# Editing an antibody against a RelE/ParE family toxin

An arginine juts from a helix of the target, a type II toxin-antitoxin system RelE/ParE family toxin, toward the heavy-chain loops of an antibody Fv. Aromatic side chains, lysines and a strand edge fill out the site. Every structure and binding outcome here is computed, not measured.

Target sequence: MTFAAKKSKIFNTAKKKRGKLSNKEILLLPVAIYINFCYICTMKEERKILFYKDYFISFYRSLDGGAQKKLDYVLGMLKIQERISEKFVKFIRDGIYEIRASYDGNIYRAFFIFDEGNIVMLFNGFQKKTQKTPESEINKALELKKEYYAGKK

Starting antibody: VH: QVQLVQSGGGVVQPRRSLRLSCAASGFTFSNNKMHWVRQAPGKGLEWVAVITPNNSKKYYADSVKGRFTVSRDNSKNTLYLQMNSLRAEDTSVYYCARFNLGLKFIDEELDDDDTWGQGTLVTVSS VL: QPVLTQPPSASGSPGQRVTISCSGSSSDIEGNGVNWYQQLPGTAPKLLIYSNNLRPSGVPDRFSGSKSGTSASLAISGLQSEDEAVYYCAAYDSSIGNSRVFGGGTKLTVL

The two are predicted to dock like this:
């Protein structure tokens, strides 16, 4: 039994007993309760998967079910995992990231950003017809990003 | 606001033909797969056909292959079912439908619901 | 013939909890999302549950869904007289354009 495995067990237990303690109440508690507070403080929150208007939704609706399952897999990774292999998610430029999926010999891509509040904001998607991502699709994602942030203010 | 309004249907003799129509409003028809589902009197639901947004793919249940043709006119937001060589067992209420998206990992409140037409009765009788 | 098997009937008294089962193959249920539909007499089916356990807007939380292995279940708590309907499970068939494979239906009677 390693120290890492022992820490993992403690974190999982604290996840079930998540409580609401004030900073003053925590300072007055005994050492055993302090350990529980520190354990709760290290819990991770999942990302929120959101869609800007219906750009991704319209793309997703048009796909075969097998392609949809491949995209669902990557969306699930984005929701839960802190780090994701470049096989599934790649940085493009200017804060734009690319979801990468393949099904039945076809290549699918969708652009998104990370935003404050653990948000993944999905923009346009497309089927890749050539080896290079079309510059027009990247420019569309950049325009959607600009629209998104302008509408927040 | 989102709706599918069906027309056509009625009583026809065996081996005759009939065309059903389904007019869509309140959503972008051209980006959606569209389906036909039927229900024989007193029986369960049976999926019949689907057409993809670009008219590129059409799929049919084995029970209707070679006899039924699904089509769409995106300029009129209308879905069609051409039913040829009708048989008594084709007697059913026919529904057009747009099925829900089905995303599992969505965190915003998306109205991810089906849209069904009101149903059209087709009776195949001598 | 439906690939998904449901009991043909179920019943419960007002206020009780009722469950309706749906079983199939691993390719129909285990690998796919399961939807549940309510059909009132003379009306089109209404989606109650999608992707195993999610509710469309406007569906009350007393309707819930679950899936385990090759079996899915719809639960209705706080049973009401207006819940008397036929309930269908359905699964995706991704090989034919996201068609639905429907179960045979379960007629729920509220006693």
């Amino acid at each position: 039994m390693t120290f890492a495995a022992k820490k993992s067990k403690i974190f999982n237990t604290a996840k079930k007993k998540r409580g609401k303690l004030s900073n003053k109440e925590i300072l007055l508690l005994p050492v055993a309760i302090y350990i529980n507070f520190c354990y709760i403080c290290t819990m991770k929150e999942e990302r929120k998967i959101l869609f800007y208007k219906d750009y991704f939704i319209s793309f997703y609706r048009s796909l075969d079910g097998g392609a949809q399952k491949k995209l669902d897999y990557v969306l699930g990774m984005l929701k839960i995992q802190e780090r994701i292999s470049e096989k599934f998610v790649k940085f493009i430029r200017d804060g734009i990231y690319e979801i990468r999926a393949s099904y039945d010999g076809n290549i699918y891509r969708a652009f998104f950003i990370f935003d404050e509040g653990n948000i993944v904001m999905l923009f346009n998607g497309f089927q890749k017809k050539t080896q290079k991502t079309p510059e027009s699709e990247i420019n569309k994602a950049l325009e959607l990003k600009k629209e998104y942030y302008a509408g927040k203010k | 606001q989102v709706q599918l309004v069906q027309s056509g249907g009625g009583v026809v003799q065996p081996r005759r033909s009939l065309r059903l129509s389904c007019a869509a409003s309140g959503f972008t028809f051209s980006n959606n797969k569209m389906h036909w589902v039927r229900q024989a009197p007193g029986k369960g639901l049976e999926w019949v056909a689907v057409i993809t947004p670009n008219n590129s793919k059409k799929y049919y249940a084995d029970s209707v292959k070679g006899r039924f043709t699904v089509s769409r006119d995106n300029s009129k937001n209308t879905l069609y079912l051409q039913m040829n060589s009708l048989r008594a067992e084709d007697t059913s209420v026919y529904y057009c439908a747009r099925f829900n998206l089905g995303l599992k990992f969505i965190d915003e409140e998306l109205d991810d619901d089906d849209t069904w037409g009101q149903g059209t009765l087709v009776t195949v009788s001598s | 013939q439906p690939v998904l098997t449901q009991p043909p009937s179920a019943s419960g008294s007002p206020g009780q909890r009722v469950t309706i089962s749906c079983s199939g193959s691993s390719s129909d249920i285990e690998g796919n999302g399961v939807n549940w539909y309510q059909q009132l007499p003379g009306t089109a089916p209404k989606l109650l549950i999608y992707s195993n356990n999610l509710r469309p807007s406007g569906v009350p939380d007393r309707f819930s869904g679950s899936k385990s292995g090759t079996s899915a279940s719809l639960a209705i708590s706080g049973l009401q007289s207006e819940d008397e309907a036929v309930y269908y499970c359905a699964a995706y068939d991704s090989s034919i354009g996201n068609s639905r494979v429907f179960g045979g239906g379960t007629k729920l009677t509220v006693l």

Antibody residues are marked heavy or light and numbered sequentially along each chain. Each mutant is compared with the baseline, the best design so far.

## Heavy R98N/F105S

Problem: What happens when heavy R98N/F105S removes a charge and a ring from CDR-H3?

Solution: The mutant is predicted to bind far worse. Heavy R98 sits near the like charge of target R61, while heavy F105 rests against target D72, L75, G76 and K79. Losing the ring may outweigh any relief from repulsion, but the mutant cannot be placed reliably and neither edit is isolated.

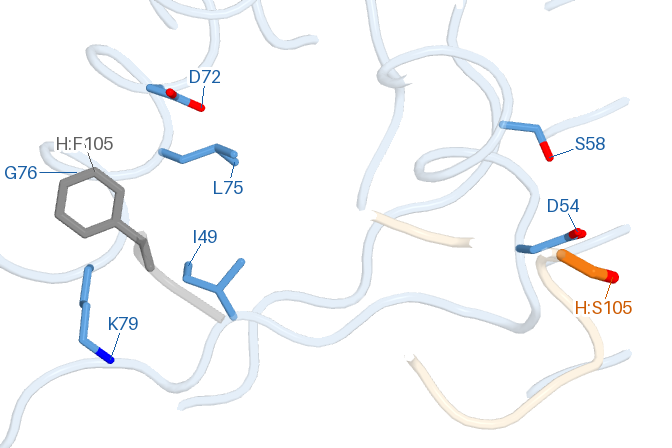
Heavy F105S near target D72, L75, G76 and K79, with the old side chain gray, the new one orange and target residues blue. In every panel, a dashed line is a polar contact in that particular model; the discussion ignores those that don't recur across predictions.

## Heavy N31S

Problem: How does the shorter side chain of heavy N31S fare in CDR-H1?

Solution: Predicted binding is about the same, and the baseline stays. Asparagine lies against target S58, whereas serine only grazes S58, R61 and S62, suggesting that this packing contributes little.

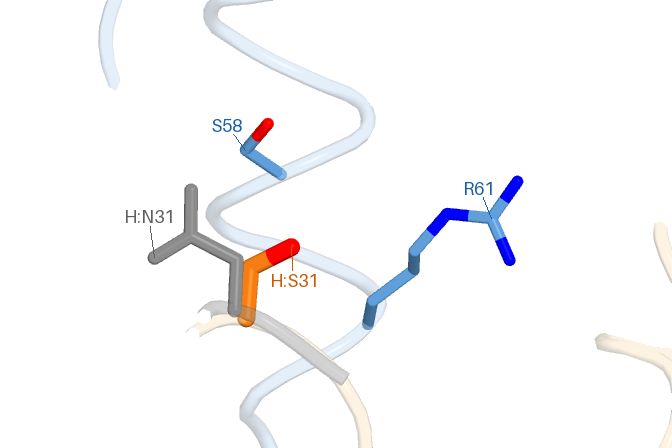
Heavy N31S beside target S58 and R61.

## Heavy L101F

Problem: What does the aromatic ring of heavy L101F do in CDR-H3?

Solution: By the score, the mutant is far inferior. Leucine nestles against target I57, Y60 and R61. A rigid ring may fit poorly there, though no dependable pose emerges to show it.

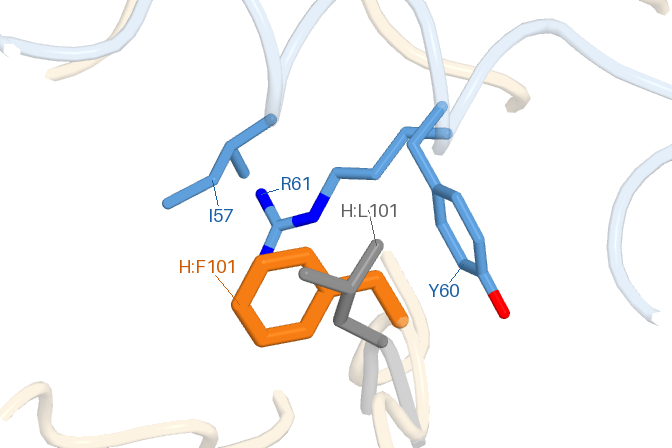
Heavy L101F with target I57, Y60 and R61.

## Light S94D

Problem: What follows when light S94D adds a negative charge to CDR-L3?

Solution: This mutant is predicted to bind better and becomes the baseline. Serine touches target G65, while aspartate forms a salt bridge with target K69. Pairing opposite charges probably explains the gain.

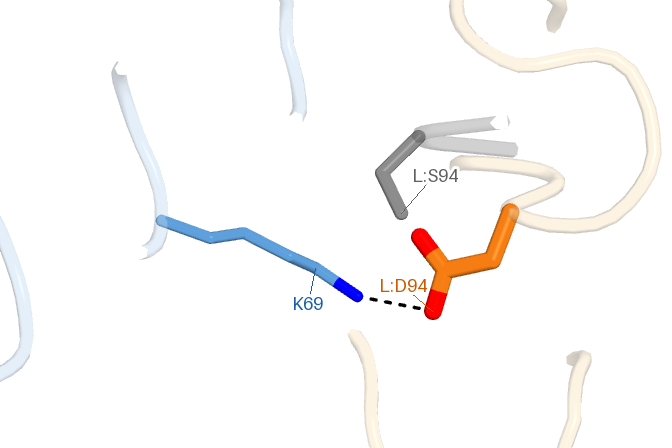
Light S94D beside target K69.

## Heavy F105P/light N98K

Problem: How does heavy F105P/light N98K, which alters both CDR3 loops, compare?

Solution: It is predicted to bind far worse. In the baseline, heavy F105 covers target D72, L75 and G76, and light N98 hydrogen-bonds to the backbone of target G65. Proline restricts the loop and lysine adds charge near a basic helix. Either could hurt, but the mutant's placement is too uncertain to tell.

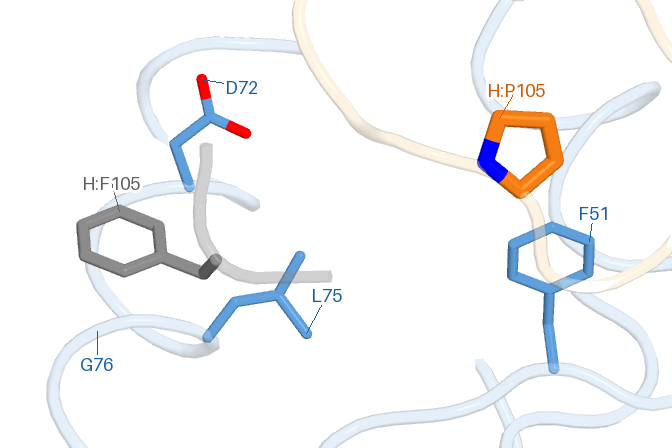
Heavy F105P with target F51, D72, L75 and G76.

## Heavy K33N

Problem: What is the effect of removing a CDR-H1 charge with heavy K33N?

Solution: The score is essentially level, so lysine stays. Both residues hydrogen-bond to the backbone of target L63. A bond to target Q68 disappears, perhaps offset by new packing between heavy T52 and target D64.

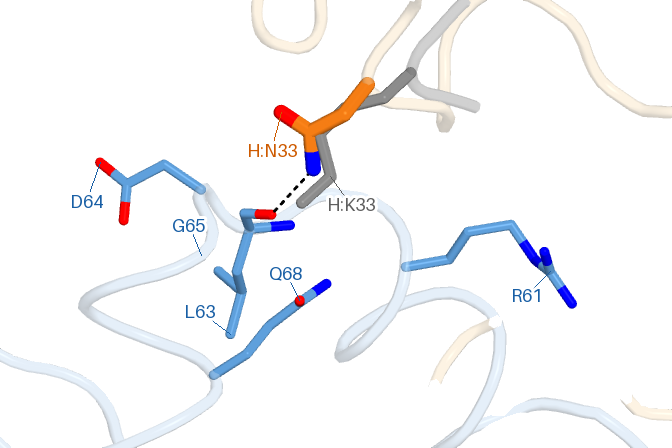
Heavy K33N near target L63, D64 and Q68.

## Heavy E108W

Problem: How does the target's strand receive heavy E108W in CDR-H3?

Solution: The mutant is inferior by the score. Glutamate lies along target L50 and F51, but tryptophan meets only F51. The bulky ring seems to follow the strand less well than a slim side chain.

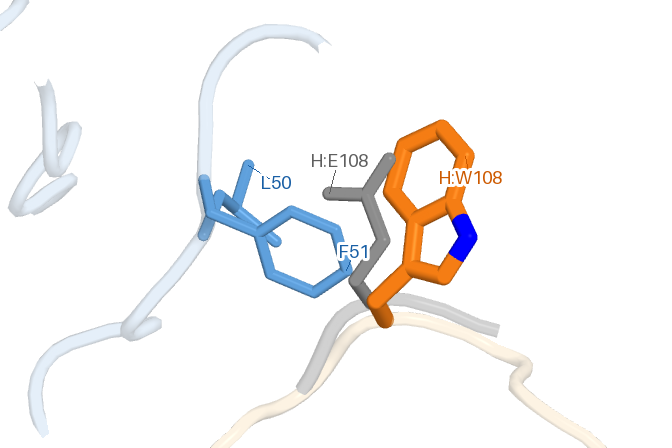
Heavy E108W beside target L50 and F51.

## Heavy F99W/L110V

Problem: What comes of heavy F99W/L110V, which enlarges one CDR-H3 residue and shrinks another?

Solution: Predicted binding hardly moves, and neither edit is kept. Heavy F99 only brushes target R61, and tryptophan finds no lasting contact. Valine preserves leucine's packing against target F51, while heavy L103 gains contact with target I57.

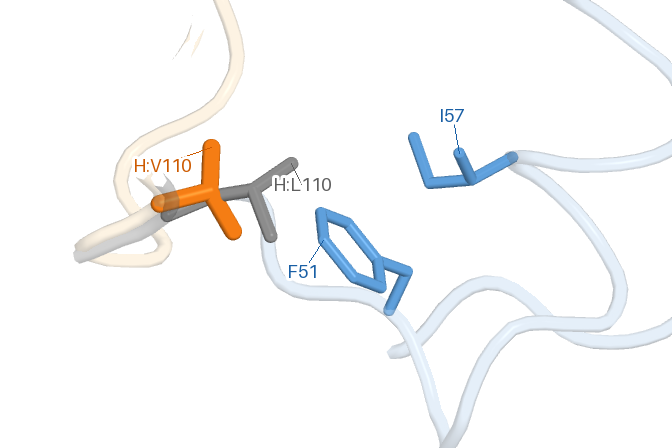
Heavy L110V with target F51 and I57.

## Heavy F99Y/L103F

Problem: How does CDR-H3 respond to the added hydroxyl and ring of heavy F99Y/L103F?

Solution: Far worse binding is predicted, with no trustworthy pose. In the baseline, heavy F99 skims target R61 and heavy L103 leans on target Y60. Since heavy position 99 accepts tryptophan in the previous mutant, L103F is the likelier cause, though it is not tested alone.

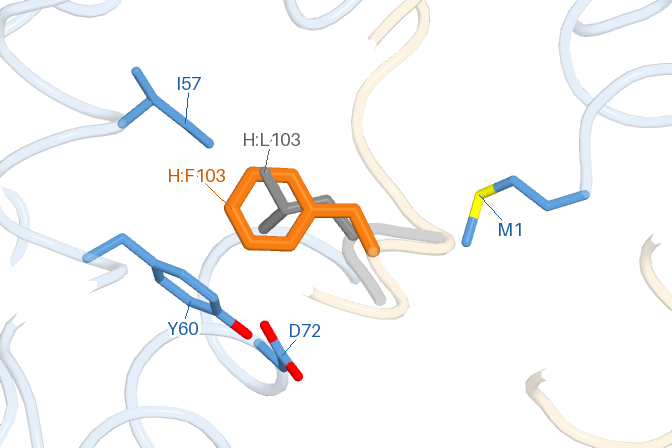
Heavy L103F near target I57, Y60 and D72.

## Heavy L101F, with light D94 present

Problem: What does heavy L101F do now that the baseline carries light D94?

Solution: It is predicted to bind worse, so leucine remains. This time the mutant can be placed, and phenylalanine meets target I57 and R61 just as leucine does. The contacts do not explain the loss.

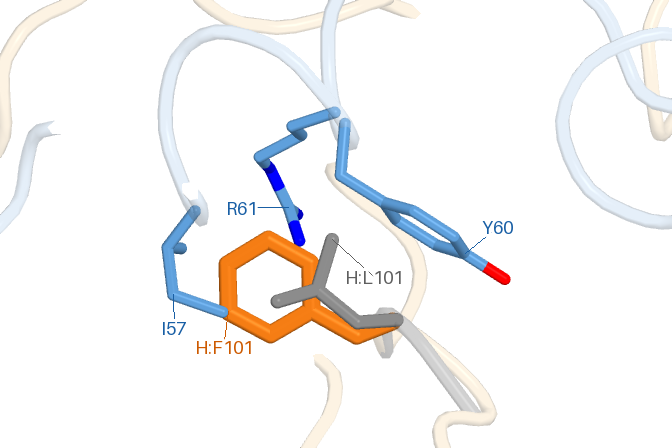
Heavy L101F beside target I57, Y60 and R61.

## Heavy N32Q/K57Y

Problem: How does heavy N32Q/K57Y, spanning CDR-H1 and CDR-H2, fare?

Solution: The score marks it as inferior. Glutamine keeps asparagine's hydrogen bond and packing with target R61. Tyrosine, however, gives up lysine's salt bridges to target D64 and D104 and scarcely reaches target N106. The lost charge pairing is the more plausible cause, although the edits come together.

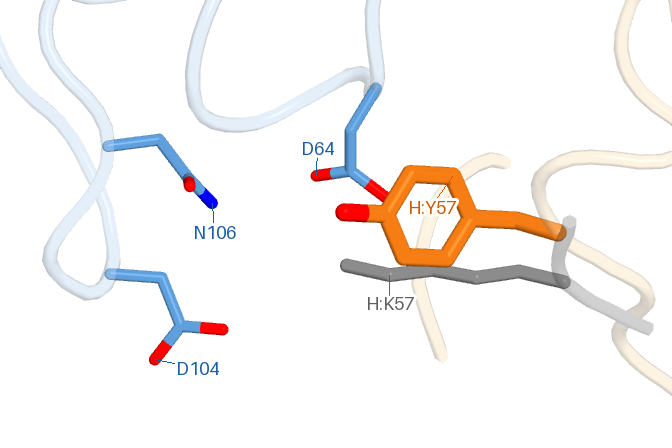
Heavy K57Y with target D64, D104 and N106.

## Heavy E108Q

Problem: What changes when heavy E108Q swaps an acid for its amide?

Solution: The mutant is superior by the score and takes over as baseline. Glutamine retains the packing against target L50 and F51 and hydrogen-bonds to the F51 backbone. An amide can both donate and accept such bonds, which may suit a strand edge. Glutamate also bonds to that backbone in the starting model, so this explanation is tentative.

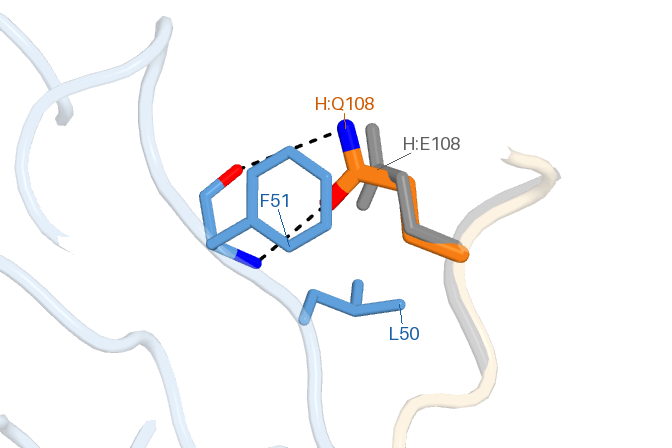
Heavy E108Q beside target L50 and F51.

## Light G31S/G97P

Problem: What happens when light G31S/G97P replaces glycines in CDR-L1 and CDR-L3?

Solution: Better binding is predicted, and both edits carry forward. Light position 31 still grazes target K69, and light position 97 still lacks a steady contact, but light N32 now packs against K69. Stiffer loops may help, though neither edit can be credited alone.

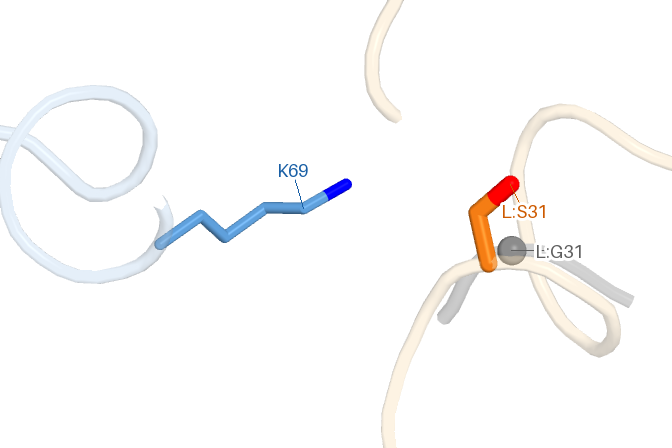
Light G31S near target K69.

## Heavy N31D/Q108N

Problem: How does heavy N31D/Q108N, which adds an acid and shortens an amide, compare?

Solution: It is predicted to bind better and becomes the baseline. Heavy D31 turns a glancing contact with target S58 into a hydrogen bond, while heavy N108 keeps glutamine's strand contacts. Elsewhere, heavy L103 gains packing with target I57, heavy F105 loses target K79, and heavy I106 loses target I49. Either edit could contribute.

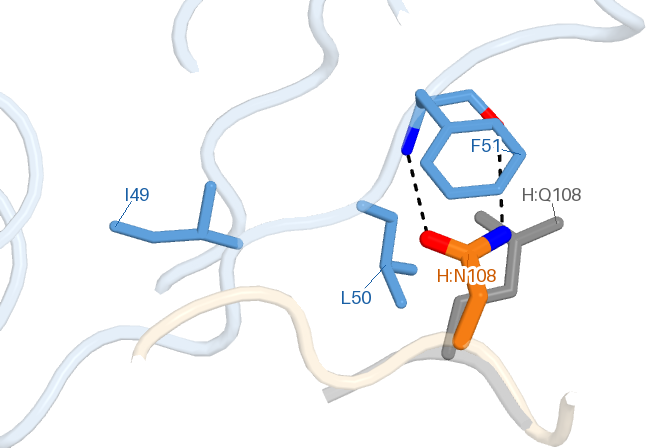
Heavy Q108N with target I49, L50 and F51.

## Heavy N108Q

Problem: What does heavy N108Q do with heavy D31 in place?

Solution: The mutant is inferior by the score, so asparagine stays. Both amides touch target L50 and F51 and bond to the F51 backbone. With glutamine, heavy I106 regains target I49, but heavy L103 loses target I57. This isolates a predicted benefit of the shorter amide, perhaps through how it seats the loop.

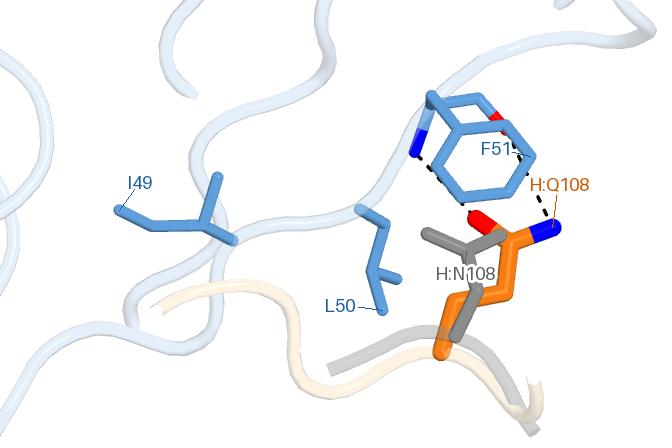
Heavy N108Q with target I49, L50 and F51.

## The resulting design

The best design combines heavy N31D/E108N with light G31S/S94D/G97P. It is predicted to bind far better than the start, and its interface is modelled with confidence.

Final antibody: VH: QVQLVQSGGGVVQPRRSLRLSCAASGFTFSDNKMHWVRQAPGKGLEWVAVITPNNSKKYYADSVKGRFTVSRDNSKNTLYLQMNSLRAEDTSVYYCARFNLGLKFIDNELDDDDTWGQGTLVTVSS VL: QPVLTQPPSASGSPGQRVTISCSGSSSDIESNGVNWYQQLPGTAPKLLIYSNNLRPSGVPDRFSGSKSGTSASLAISGLQSEDEAVYYCAAYDDSIPNSRVFGGGTKLTVL

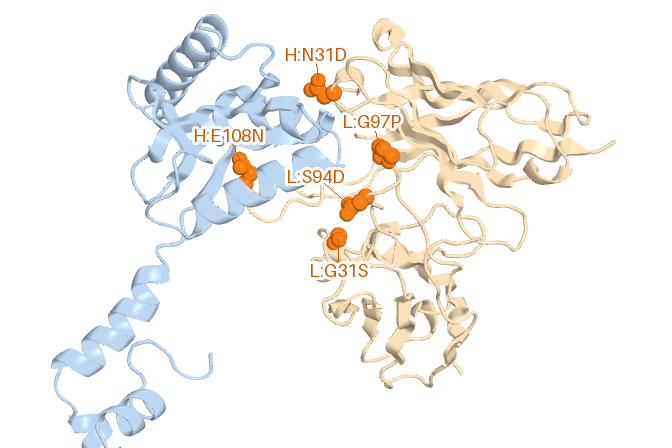
The whole final complex, with the target pale blue, the antibody pale orange and side chains that differ from the start as orange spheres.

## What does this target want from a binder?

The predictions favor a hydrophobic CDR-H3 against the target's helices: leucines at heavy 101 and 103 for target I57 and Y60, and phenylalanine at heavy 105 beside target L75. Along the strand, they favor a short amide at heavy 108, bonded to the backbone of target F51. Heavy D107, never edited, holds target I49 and K79.

Around this core, they favor complementary polar groups, most clearly aspartate at light 94 facing target K69. Heavy D31 and light S31 and P97 also belong to the best design, although their support comes from paired edits.

The edits to avoid, by these predictions, put large rings at heavy 101 or 108. Paired edits also suggest caution about enlarging heavy L103, replacing heavy F105 or removing the charge of heavy K57.